# Side-chain substitutions in a minibinder against ComFB

The target was competence protein ComFB from Alicyclobacillaceae.

Target sequence: MVFNVTETMVKDLFTQGFLEHRKLVCNCARCQDDILAMALNHLPARYVSSDKGEVFVKAQSFNPQLQSDVLRELELAAEKVGQRPRHS

Starting binder sequence: SKEADDLIDDFIQYFDDLMDQLVAQAKDDDKDDRRDLRKLRRIMRKGKKTLRKMKKAGASLDDVLKFLMDVLNALQKPVINIIIRNILRAIANN

The predicted pose of the binder on its target:
């Protein structure tokens, strides 16, 4: 089975860390999806296809530099989504 | 097997390295960081002990991989918490 590790990591960091520590301008589901989509489009995809690979990629996701890069992209996306007219 | 034994040795070293890295990022005077580090130490100590038992027992590669995933999943939240607090502190100080 093939997994996109970047997508899983970004969603986990968003829901388990970012939203707990960062107040969004708008918390609606569309704004959250926009933030996630924008952040994912600025991060490289990383696909794995094995159980051993899944274990190694999970371990690699704990790399503080990788988590820092994801959180910076989430912060940039949250700023841009918050600046756009949200009321549409 | 040899592959399973090598994996066990590699992850025992990985957990020690990860712990050192997280200790370096955590703030000694932050009680949330101290709590998360204590949780991490307990999970890693128990995980390493079990891995050493599995190596002695000749556990299969599949069993080792499943156990490693269980340990990594248990570590995830306290790892995320320490790293994100460290990053948010850096942002707030700038």

All structures and rankings here are computational predictions about the interface, and none was checked by experiment.

## Helix 3 and the edges of the interface

The first mutant, D28->S + Q76->E, ranked about the same as the starting binder, which remained the parent sequence. Loop position 28 had no stable target contact with either side chain. On helix 3, Q76 had hydrogen-bonded to target D12 and K58. Glutamate formed a salt bridge with K58 and still lay against target F62, but put a negative charge near D12, so attraction and repulsion may have cancelled.

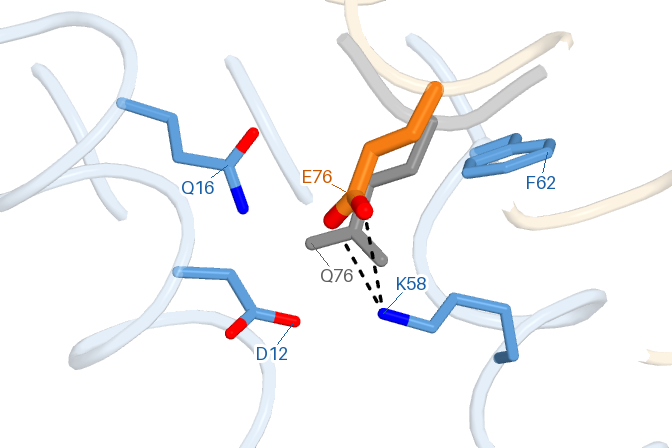
Binder Q76->E with target D12, Q16, K58 and F62, showing the old side chain in gray, the new one in orange and target residues in blue. The close-ups each come from a single predicted structure, whose polar contacts are dashed; the text follows the consensus of the predictions, so the two can differ.

L75->M left the ranking essentially unchanged. Both side chains rested on target F62, suggesting that either hydrophobic shape suited the ring.

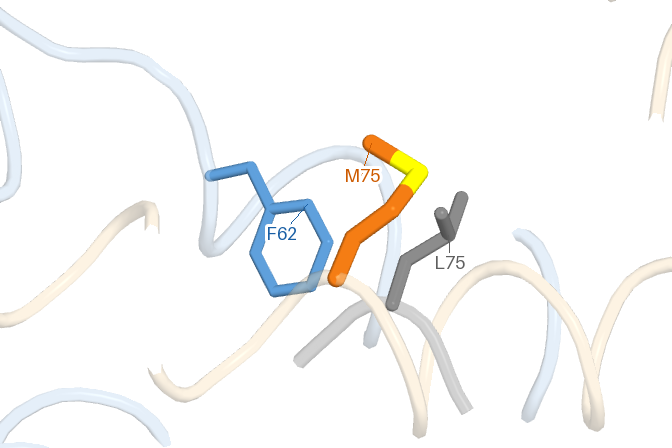
Binder L75->M beside target F62.

The calculation was also indifferent to L75->V + I84->H. The smaller valine still reached target F62. Histidine kept the isoleucine's contacts with target F18, H21 and L71 but not G17, a hint that position 84 could accept some polarity.

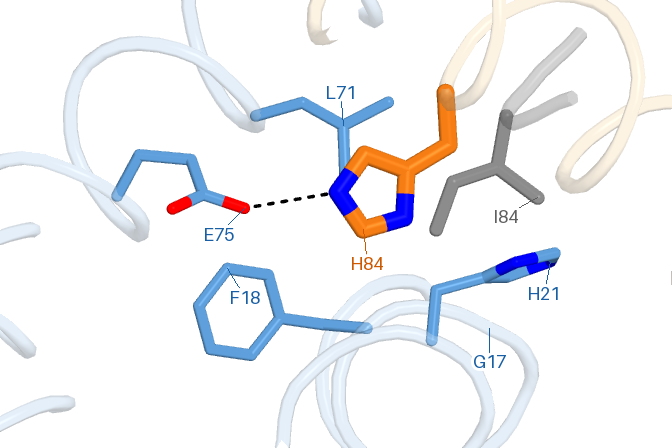
Binder I84->H among target G17, F18, H21 and L71.

With L72->I + N73->Q, the modelled interface deteriorated. Isoleucine touched target K58, A59 and F62 as leucine had, but the longer glutamine lost the hydrogen bond from N73 to target K58. Binder Q76 also lost its bond to that lysine, while I84 and L88 came away from target G17 and H21, respectively. Poorer hydrogen bonding around K58 is a plausible cause, though neither substitution was tested alone.

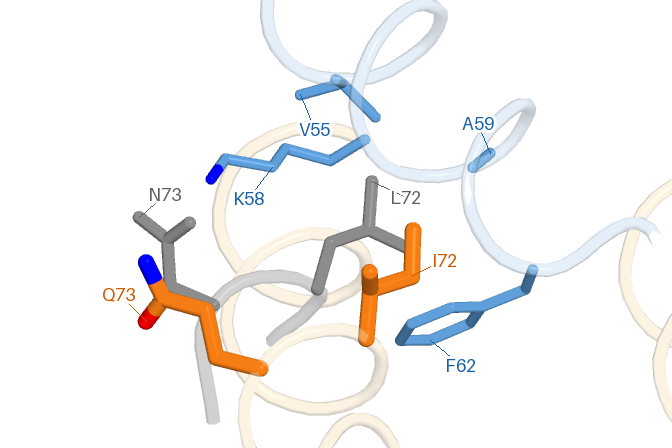
Binder L72->I + N73->Q facing target V55, K58, A59 and F62.

L7->V + L88->Q ranked level with the parent sequence. On helix 1, valine retained target F56 and added K52. Glutamine exchanged leucine's packing against target H21 for a hydrogen bond to its backbone, and binder L75 lost touch with target F62.

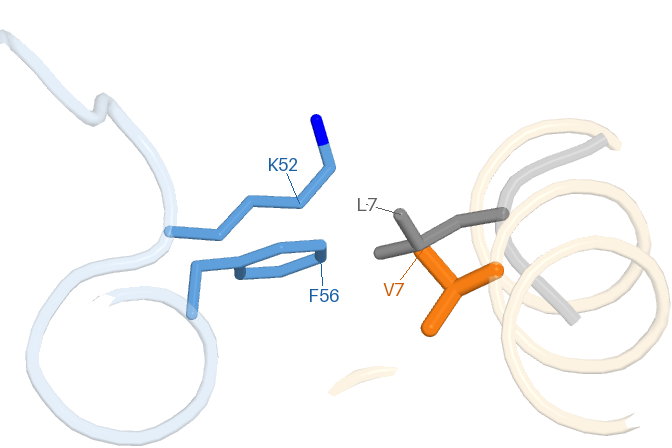
Binder L7->V near target K52 and F56.

Q76->E + I83->T was neither favored nor disfavored. E76 again paired with target K58 while sitting near the like-charged D12, and this time also hydrogen-bonded to Q16. I83 had packed against target P64 and Q67, whereas threonine left P64, hydrogen-bonded to Q67 and touched L71. Against these gains, binder L75 lost target F62 and binder I84 lost target G17.

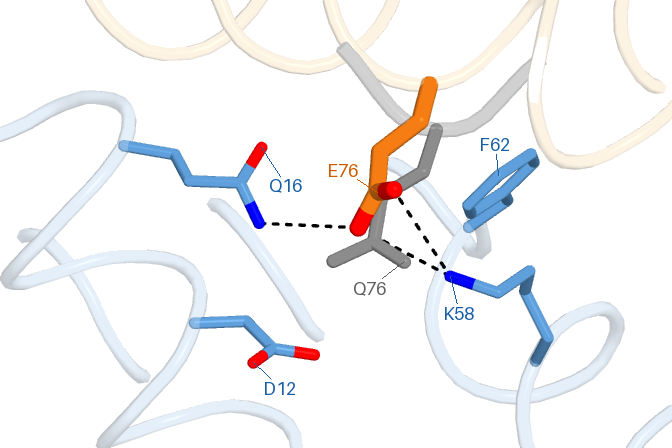
Binder Q76->E surrounded by target D12, Q16, K58 and F62.

I80->M + I83->T made no appreciable difference either, so the starting binder was still the parent sequence. Methionine covered target L13 and Q16 as isoleucine had. T83 repeated its hydrogen bond to target Q67, but neither it nor binder Q21 now contacted target P64.

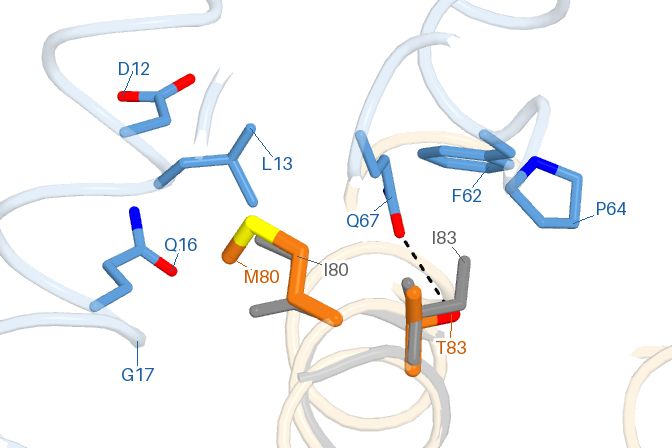
Binder I80->M + I83->T with target L13, Q16, P64 and Q67.

## Helix 3 from position 76 onward

I87->T + L88->M ranked better and became the parent sequence. Threonine is branched like isoleucine but carries a hydroxyl, and here it kept the packing against target S68 and L71, hydrogen-bonded to S68 and reached R72. Methionine lay against target F18, where leucine had contacted H21, and binder I91 gained contact with target R72. Matching a hydroxyl to the target serine may have helped, as may placing flexible methionine against an aromatic ring, but their contributions could not be separated.

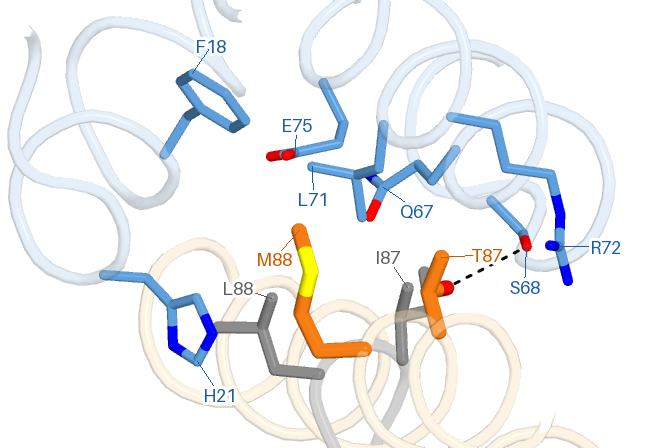
Binder I87->T + L88->M with target F18, H21, S68, L71 and R72.

The calculation disfavored Q76->H. In this parent sequence, glutamine hydrogen-bonded to target D12, Q16 and K58. Histidine packed against target K58 and F62 but kept only the bond to K58. A flexible amide that both donates and accepts hydrogen bonds probably suited this mixed-charge patch better than a rigid ring. Glutamate had also given up the D12 bond, but had a salt bridge that could compensate.

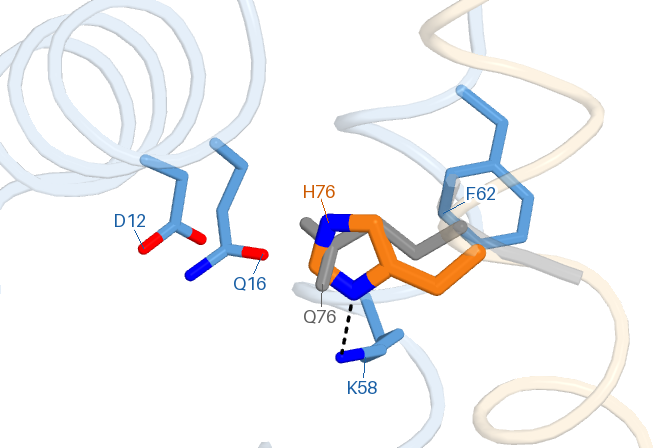
Binder Q76->H next to target D12, Q16, K58 and F62.

I83->T on its own improved the modelled interface and was carried forward. Threonine again traded contact with target P64 for a hydrogen bond to Q67, while binder T87 stopped packing against target S68. A hydroxyl appears to be a good partner for the Q67 amide. The same bond had brought no net gain in the earlier paired mutants, so either the accompanying substitutions offset it or the benefit depended on having T87 and M88 in the binder.

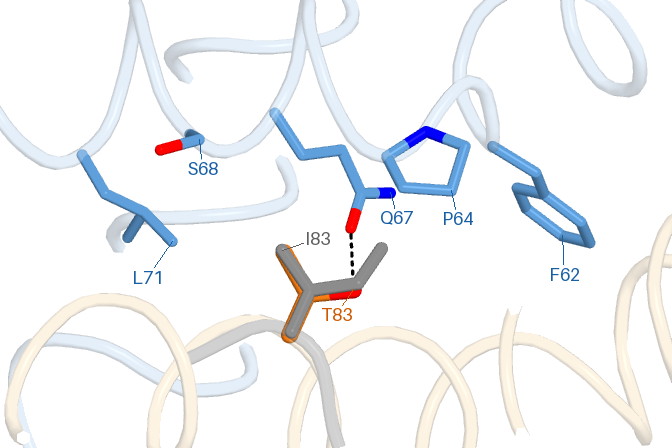
Binder I83->T among target P64, Q67, S68 and L71.

V79->I + I84->T was favored by the calculation, and both substitutions entered the parent sequence. The larger isoleucine stayed on target F62, and the smaller threonine kept target G17, H21 and L71. The new contacts arose elsewhere: binder L18 with target P64, binder I80 with target D12, and binder M88 with target L71. Redistributing bulk may have let the binder settle more closely, although neither substitution can take the credit alone.

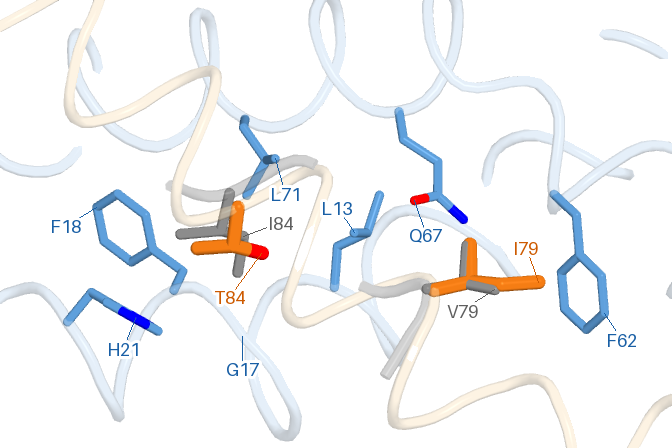
Binder V79->I + I84->T with target G17, H21, F62 and L71.

I80->P + T87->S ranked far worse. I80 had packed against target D12, L13 and Q16, whereas proline only grazed L13 and Q67. Serine preserved threonine's hydrogen bond to target S68 and its contact with L71. Elsewhere, binder Q76 lost target F62 and binder M88 lost target L71. Proline is the likelier cause, though it was not isolated: besides giving up packing, it lacks the backbone NH needed for helical hydrogen bonding and could have distorted helix 3.

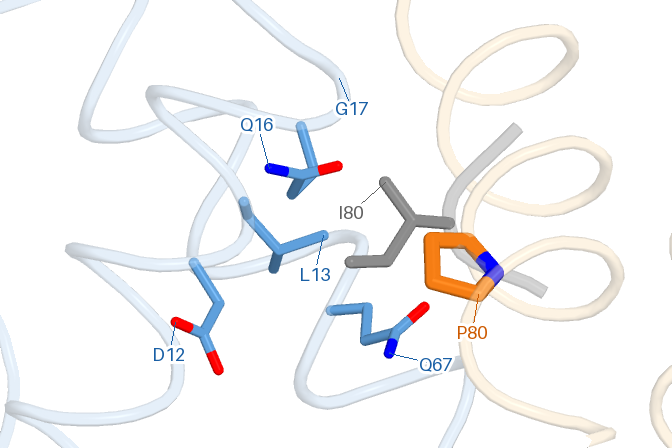
Binder I80->P near target D12, L13, Q16 and Q67.

## Around the target's K52 to P64 stretch

F11->N + R85->A ranked about even with the parent sequence. F11 had covered target V55, F56 and A59, while asparagine made no lasting contact. Alanine only brushed target H21, against which arginine had packed. Binder K77 and T87 gained packing with target Q16 and S68, respectively, but the contacts do not really explain why losing the aromatic ring cost so little.

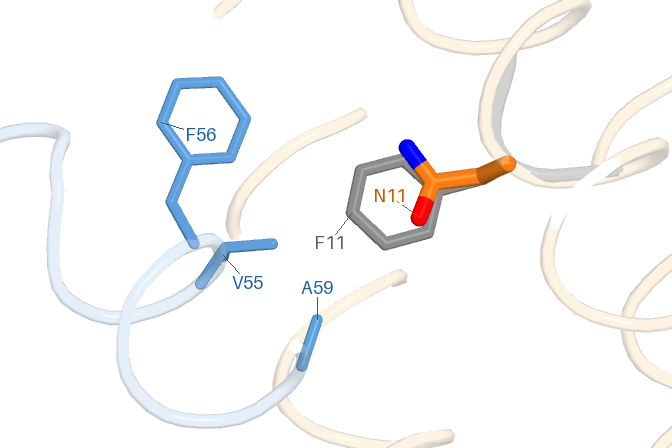
Binder F11->N opposite target V55, F56 and A59.

Q25->F + L61->Y produced no clear shift in rank. Phenylalanine settled against target P64, which glutamine had scarcely reached, and tyrosine took over leucine's contact with target K52. Binder L22 replaced L18 against target P64, while binder T87 gained packing with target S68 and binder M88 lost target L71. The added rings seem to have rearranged contacts without a net benefit.

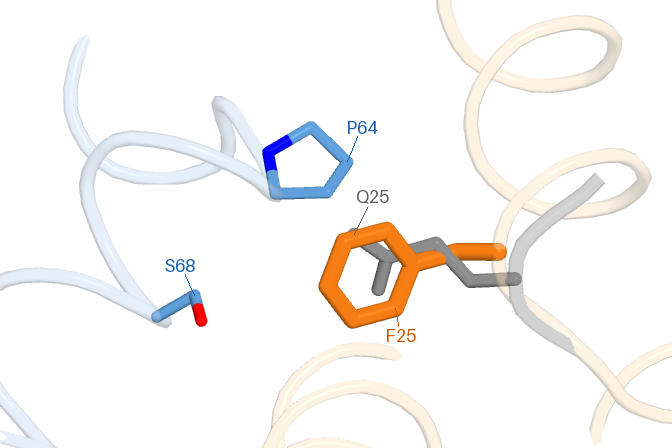
Binder Q25->F beside target P64 and S68.

The ranking held steady with K56->R. This helix 2 substitution conserved the positive charge, and neither side chain consistently touched the target.

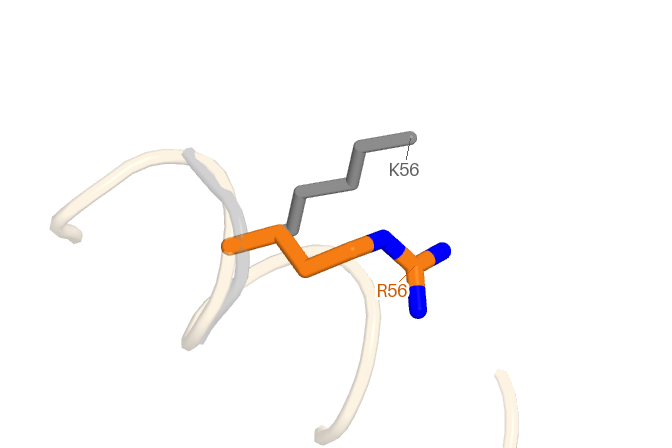
Binder K56->R, with no target residue close enough to be drawn.

L61->V + L72->F came out on a par with the parent sequence and was not kept. The shorter valine no longer reached target K52. Phenylalanine contacted target V55, K58, A59 and F62 just as leucine had, suggesting room for a larger hydrophobic group but no evident need for one.

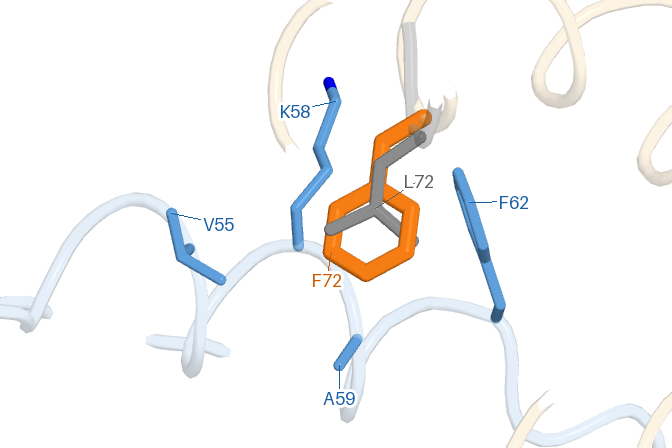
Binder L72->F against target V55, K58, A59 and F62.

## The interface as a whole

The best design carried V79->I + I83->T + I84->T + I87->T + L88->M. It ranked far better than the starting binder, and its interface was predicted with confidence.

Final binder sequence: SKEADDLIDDFIQYFDDLMDQLVAQAKDDDKDDRRDLRKLRRIMRKGKKTLRKMKKAGASLDDVLKFLMDVLNALQKPIINITTRNTMRAIANN

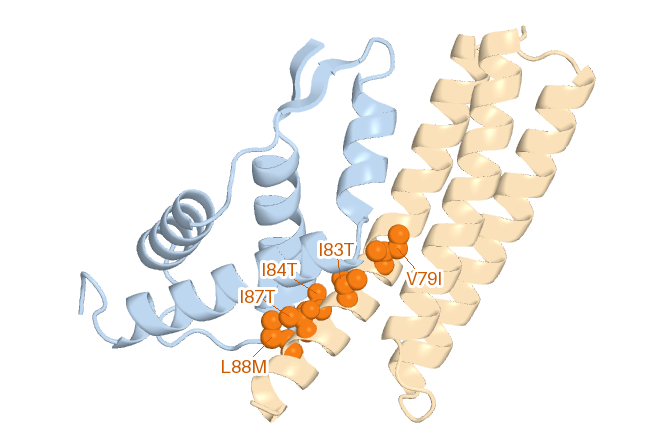
The whole final complex, with the target in pale blue, the binder in pale orange and side chains that differ from the start as orange spheres.

Against ComFB, the predictions favor a helix 3 that combines hydrophobic packing with well-placed polar groups. Binder positions 72 and 79 suit hydrophobic side chains against target F62, as does position 80 against target L13 and Q16. Position 76 suits glutamine, which bridges target D12 and K58. Further along, the preferred combination has threonines at 83 and 87 hydrogen-bonding to target Q67 and S68, a compact threonine at 84 against target G17, H21 and L71, and methionine at 88 on target F18.

Binder L65, L68 and M69 cover target V55, Y14 bonds to the backbone of target A59, and E3 and K77 form salt bridges with target K52 and E20, but these binder positions were never varied. Mutants that added or removed aromatic bulk on helix 1 made little difference. With the caveat that paired substitutions share the blame, the predictions argue against proline at 80, histidine at 76, and changes at 72 and 73 that disturb the contacts around target K58.